Q: How can a binder grip a site that combines strand backbone, hydrophobic side chains and helix glutamates? The target is an HPF/RaiA family ribosome-associated protein from an unclassified Flavihumibacter.

Target: MTIEIHSPYQKVDEKFLLELEKEIMHLSNLNKNISRAEINFRIDDPASLENKICEIRLTIYSDNLFSRRVSSSFEEAAREVIGDLHSKVVNQALLKNELPDELTTSIEI

Starting nanobody: QVQLVESGGGLVQAGGSLRLSCAVSGRTLSTYSVGWFRQAPGKEREFVAGIIANSPIIYVADSAKGRFTISRDNAKNSVYLQMDSLKPEDTALYYCAARLPENVPNYDDEANYDYWGQGTQVTVSS

In silico complex, binder last:
């Protein structure tokens, strides 16, 4: 699994990034088909106090799961993104378990 | 004593690909964060891509996003920079550099890197 980080105009604490890696590896343990995480840190409106954006995209097979949050700090935005992705990873696993592989699976929910 | 030796540079046409190698000797690669820097004639040396010690985390500069990929092979004690979709502005002397993990280092600041290779020339013709 590859974790790629983009922070073109802002330096994010490397120690925090190592903590974020641990959270992403936990998501990978929940779904072994996660092959890549792309993390983007950027600032939105400079006039806003809550303008620190974290975006994470997880690649799963040929599809992906995405989350974006804005907060007053990159760390808090990232924590919110991880929480959202945890729910999405769990929900995707549940949906796969509820969709049979047999020829009778022509009806989608 | 850590020694870094770059290889894989050369002349390539725009749109082409090259793979640079950085062979590390004297110490185990996995304990170092490794960065690739480049210096074009008359310009300051700039960060291109990096990989964090004992981690799958990589950084890629905006100028290389989507085109360059950094990877590590601990069995070969080497770091690789795969460069695709090369442009004439990628022409530069490319250096690999190593640093120990430290508290809150700026990953793109060359001053934080203790060990440097001699560089390998990449020339991209239009």
């Amino acid at each position: 699994m590859t974790i790629e980080i983009h922070s073109p105009y802002q330096k994010v604490d490397e120690k925090f990034l190592l903590e974020l890696e641990k959270e992403i590896m936990h998501l990978s343990n929940l779904n072994k088909n996660i092959s890549r995480a792309e993390i983007n840190f950027r600032i939105d409106d400079p006039a806003s106090l809550e303008n620190k954006i974290c975006e994470i995209r997880l690649t799963i097979y040929s599809d992906n799961l995405f989350s974006r949050r804005v907060s007053s700090s990159f760390e808090e935005a990232a924590r919110e993104v991880i929480g959202d992705l945890h729910s999405k990873v769990v929900n995707q696993a549940l949906l796969k378990n509820e969709l049979p592989d047999e020829l009778t699976t022509s009806i989608e929910i | 004593q850590v020694q870094l030796v770059e290889s894989g540079g050369g002349l390539v046409q725009a749109g082409g690909s090259l793979r640079l190698s950085c062979a590390v000797s004297g110490r185990t690669l996995s304990t170092y964060s490794v960065g690739w820097f480049r210096q074009a004639p008359g310009k300051e040396r700039e960060f291109v891509a990096g990989i964090i010690a004992n981690s799958p985390i990589i950084y890629v500069a905006d100028s290389a996003k989507g085109r360059f990929t950094i990877s590590r092979d601990n069995a070969k004690n080497s770091v690789y920079l795969q460069m695709d979709s090369l442009k004439p502005e990628d022409t530069a002397l490319y250096y690999c550099a190593a640093r120990l993990p430290e508290n809150v280092p700026n990953y793109d600041d060359e001053a934080n890197y203790d060990y440097w290779g001699q560089g390998t020339q990449v020339t991209v013709s239009s």

A: It has to reconcile hydrogen bonding, shape and charge. All structures and binding outcomes here come from computation, not experiment. Numbering runs sequentially along each chain, without an antibody scheme, and residues are the binder's unless assigned to the target.

Q: What do S33H in CDR1 and D108E in CDR3 do? Neither original residue has a steady target contact.

A: The candidate underperforms in silico, so the starting sequence remains the working design. Its pose is uncertain, and the contacts don't explain the loss.

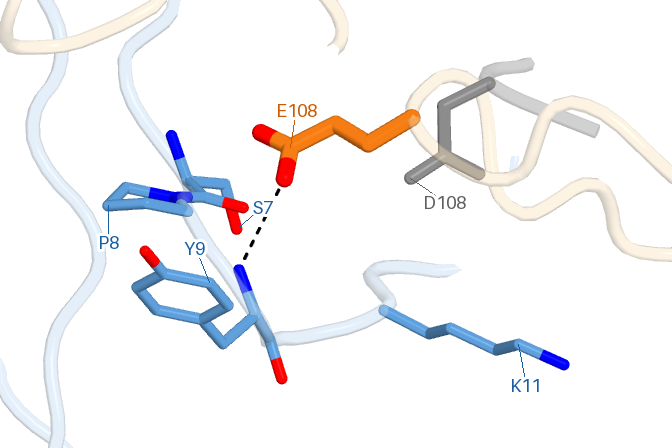
D108E is shown with target S7, P8, Y9 and K11, with the old side chain gray, the new one orange and target residues blue. Each close-up shows one of several predicted models, with close polar atoms joined by dashes; only those that persist from model to model count as bonds in the text.

Q: I57 in CDR2 nestles against target I3, I5, L17, L18 and E21. What about I57F?

A: This is expected to be a weaker binder. No reliable pose emerges, but the ring may be too bulky for the space between strand and helix.

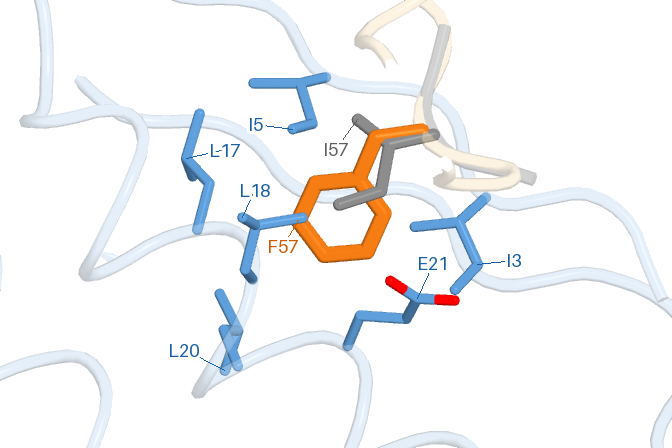
I57F appears with target I3, I5, L17, L18 and E21.

Q: S55 in CDR2 hydrogen-bonds to target E21. How does S55L fare?

A: It underperforms in silico and has no dependable placement. Leucine lacks serine's hydroxyl, which probably costs that bond.

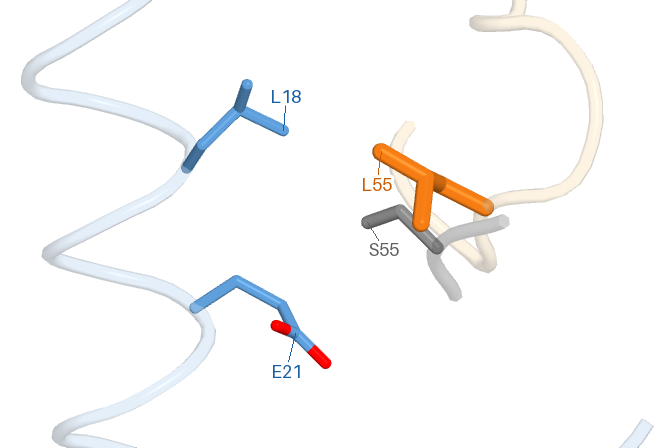
S55L is drawn with target L18 and E21.

Q: And I57L, at the contact with target I3, I5 and the helix?

A: Weaker binding is expected, with the pose unresolved. Leucine is isoleucine's size but branches differently, so shape seems to matter here.

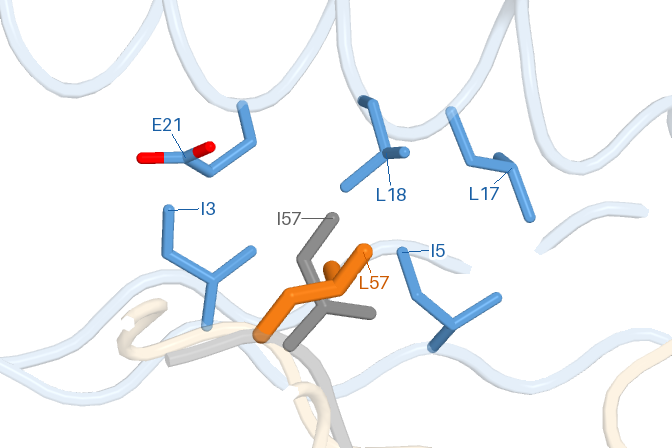
I57L appears with target I3, I5, L17, L18 and E21.

Q: R99 in CDR3 forms a salt bridge with target E14. What follows from R99N?

A: The candidate underperforms in silico. Its geometry is unclear, but short, neutral asparagine cannot preserve the charge pair, a likely cause.

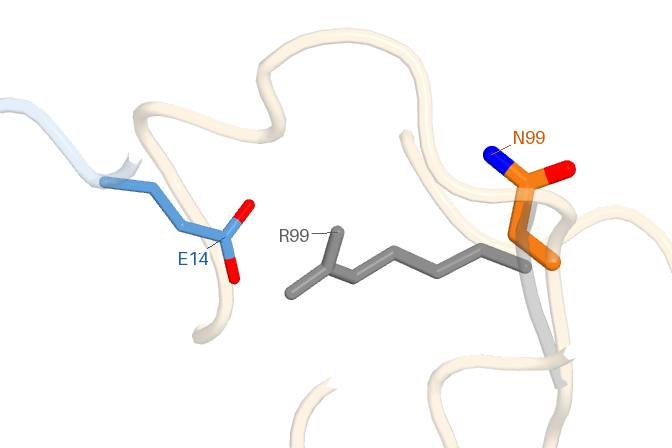
R99N is laid onto the earlier design's pose, with target E14.

Q: What about S55I with P56W? S55 bonds to target E21, while P56 in CDR2 touches target I3 and E21 and pairs backbones with that I3.

A: The pair is expected to give a weaker binder, and no clear pose results. Losing the serine hydroxyl may be enough; tryptophan's effect can't be separated.

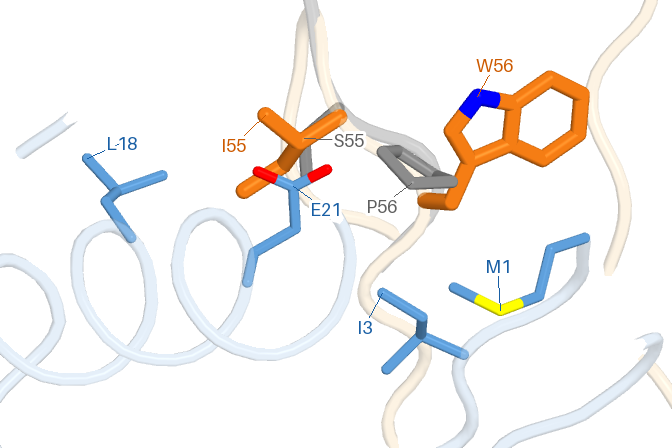
P56W and S55I are shown with target M1, I3, L18 and E21.

Q: Suppose I57L, at the hydrophobic contact, comes with P105D in CDR3, where proline has no steady partner?

A: That underperforms in silico, without a trustworthy pose. I57L is unfavorable alone, so this says little about aspartate.

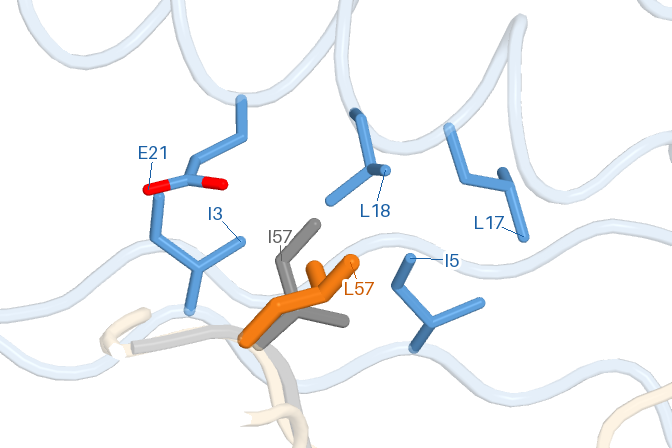
I57L is drawn with target I3, I5, L17, L18 and E21.

Q: How about S55A with Y107F? S55 bonds to target E21, and Y107 in CDR3 grazes target S7.

A: A weaker binder is expected, its placement uncertain. Each swap removes a hydroxyl, and either loss could matter.

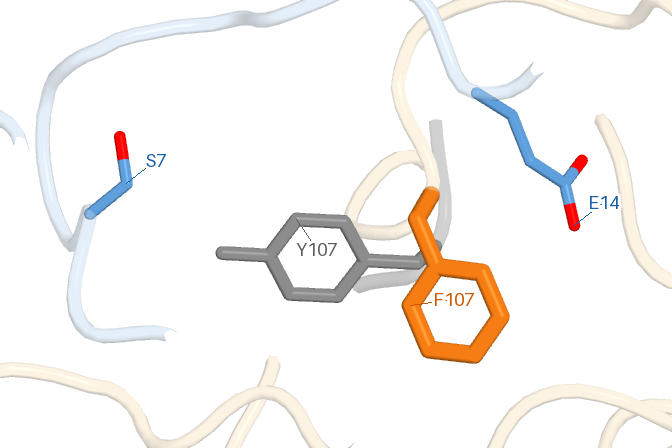
Y107F appears with target S7 and E14.

Q: And S55F with P105A, replacing target E21's serine partner and the proline that lacks steady contact?

A: This candidate underperforms in silico and can't be placed reliably. The missing serine bond is again a plausible cause, though neither swap is isolated.

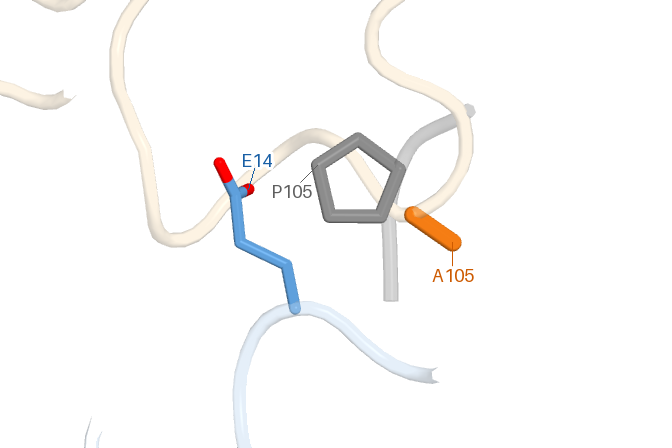
P105A is laid onto the earlier design's pose, with target E14.

Q: I52 in CDR2 rests against target E14. What if I52Y joins P105W, at that same unengaged proline?

A: Binding is expected to be weaker. Two large rings might crowd the interface, but without a credible pose that is conjecture.

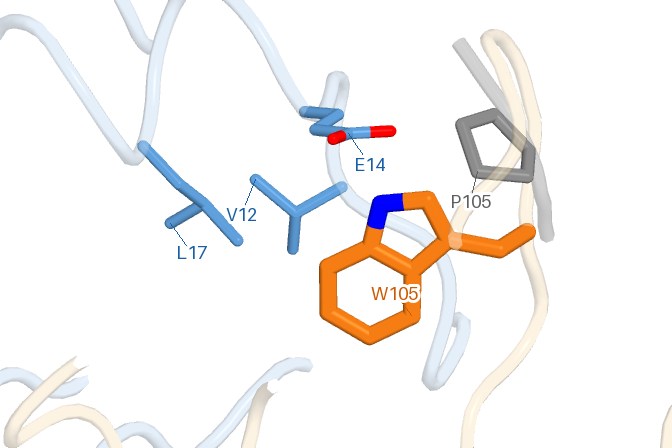
P105W is shown with target V12, E14 and L17.

Q: V104 in CDR3 makes no lasting target contact. What does V104R do?

A: It underperforms in silico. The pose is unsettled, and the contacts offer no explanation.

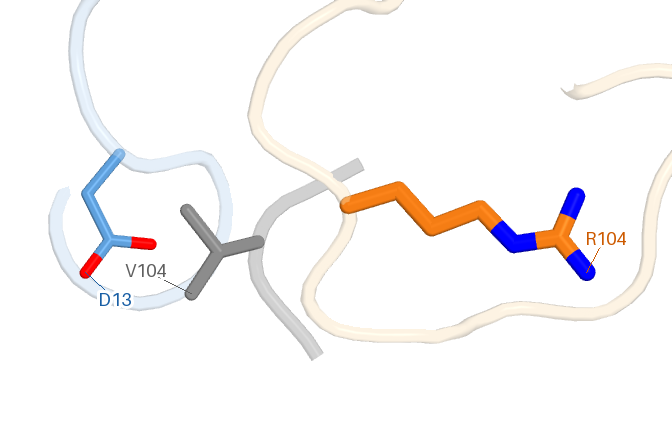
V104R is laid onto the earlier design's pose, with target D13.

Q: What about P56L, where proline meets target I3 and E21?

A: It outperforms in silico and becomes the working design. L56 keeps the packing and backbone pairing with target I3, reaches target M25 and makes a backbone hydrogen bond to target E21. Framework D62 loses contact with target P8. Leucine probably helps by covering more hydrophobic surface, and it also has the backbone NH that proline lacks.

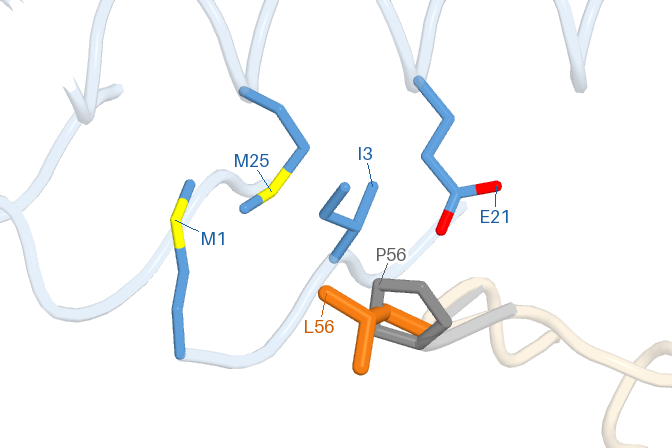
P56L appears with target M1, I3, E21 and M25.

Q: I52 lies against target E14, and P105 now brushes target K11. How do I52R and P105R fare together?

A: The candidate is expected to be a much stronger binder, and both swaps join P56L. R52 forms a salt bridge with target E14, while R105 leans on target K11 and hydrogen-bonds to its backbone. Y59 and N103 gain contact with target E14, and N103 with target K15 too. Giving the glutamate a second positive partner plausibly helps, but the credit belongs to the pair.

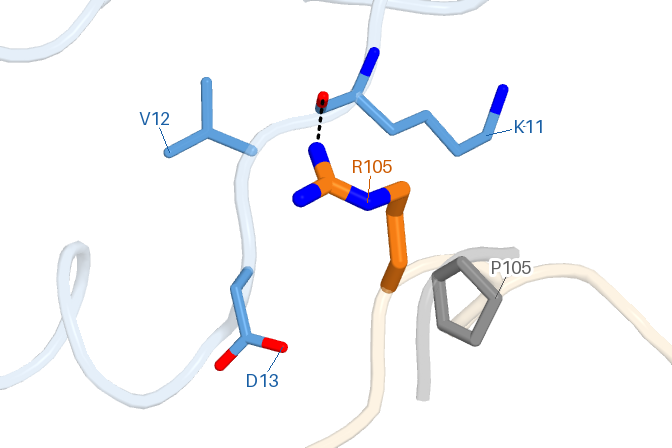
P105R is drawn with target K11, V12 and D13.

Q: What about S55Y with L56E? Both old residues bond to target E21, and L56 also contacts target I3 and M25.

A: This underperforms badly in silico and is not kept. No reliable pose emerges. Tyrosine may be too long to reproduce serine's bond, and glutamate would put negative charge beside hydrophobic residues and target E21.

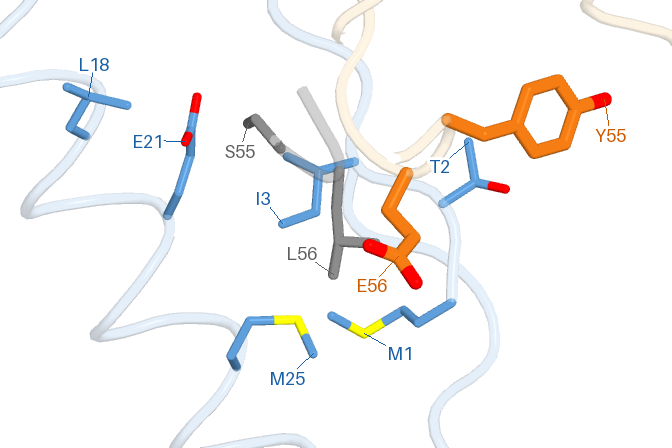
L56E and S55Y appear with target M1, I3, L18, E21 and M25.

Q: In CDR3, N103 touches target E14 and K15, and D108 now forms a salt bridge with target K11. What do N103P and D108G do?

A: Together they outperform the working design in silico, and both carry forward. P103 keeps asparagine's contacts, while G108 gives up the bridge and only skims target Q10. Framework F47 gains contact with target Q10, R52 with target L18, and V104 with target E14. Meanwhile I57 leaves target L18, and R105 leaves target K11. Rigid proline and flexible glycine may together let the loop settle differently.

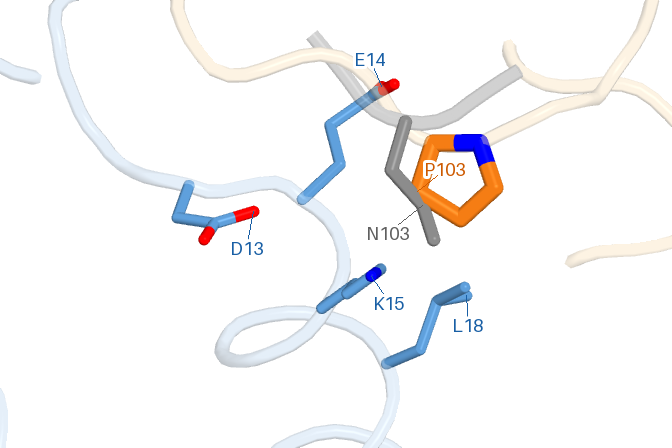
N103P is shown with target D13, E14, K15 and L18.

Q: And I57N with N106Y? I57 touches target I3, I5, L17 and E21; N106 in CDR3 bonds to target Y9's backbone and touches target Q10.

A: A much weaker binder is expected, so the working design stands. N57 hydrogen-bonds to target E21 but loses target I5 and L17. Y106 touches target Q10 and K11 without the backbone bond. F47 and Y107 lose their packing against target Q10, as does V104 against target E14. Poorer hydrophobic burial and a disturbed CDR3 could both contribute.

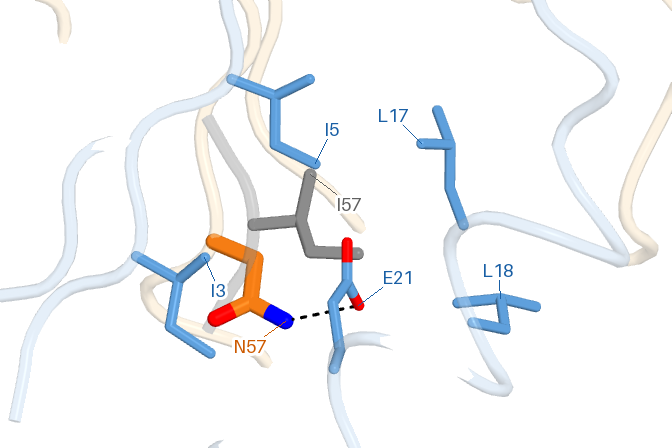
I57N appears with target I3, I5, L17, L18 and E21.

Q: L56 now lies against target M1, I3 and M25, and E102 in CDR3 grazes target E14. What about L56V with E102D?

A: The candidate underperforms by a wide margin in silico and is dropped. Its pose is uncertain. Valine may be too short to reach the methionines, though E102D could share the blame.

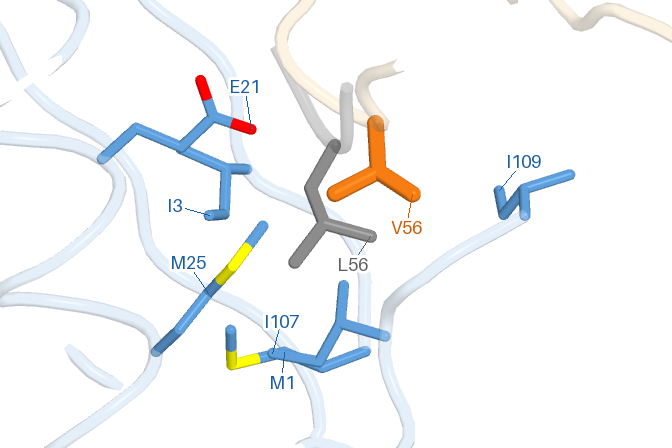
L56V is drawn with target M1, I3, E21, M25, I107 and I109.

Q: Which design comes out best overall?

A: The one carrying I52R, P56L, N103P, P105R and D108G. It is expected to be a far stronger binder than the start, and its interface is confidently modelled.

Final nanobody: QVQLVESGGGLVQAGGSLRLSCAVSGRTLSTYSVGWFRQAPGKEREFVAGIRANSLIIYVADSAKGRFTISRDNAKNSVYLQMDSLKPEDTALYYCAARLPEPVRNYGDEANYDYWGQGTQVTVSS

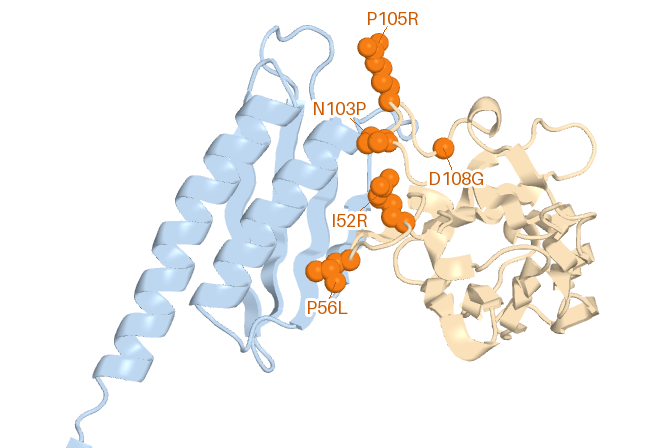
The whole final complex shows the target pale blue, the binder pale orange and side chains that differ from the start as orange spheres.

Q: So what does this target want from a binder?

A: The predictions favor backbone pairing with the target's strand at I3 and I5, through binder L56, I58 and V60. Beside it, they favor leucine at 56 to reach the target's methionines, isoleucine at 57 between strand and helix, and a small hydrogen-bonding serine at 55 for target E21.

Around target E14, the favored design supplies positive charge from R52 and R99, with packing from Y59, P103 and V104. N106 and Y107 hydrogen-bond to the target's loop from S7 to Q10. The gains from R52 with R105, and P103 with G108, are supported only as pairs.

The predictions argue against replacing S55 with hydrophobic or bulky residues, reshaping I57, removing R99's charge or putting arginine at 104. Polarity at 57 and a shorter or acidic side chain in place of L56 also look unfavorable, though that evidence comes from combined swaps.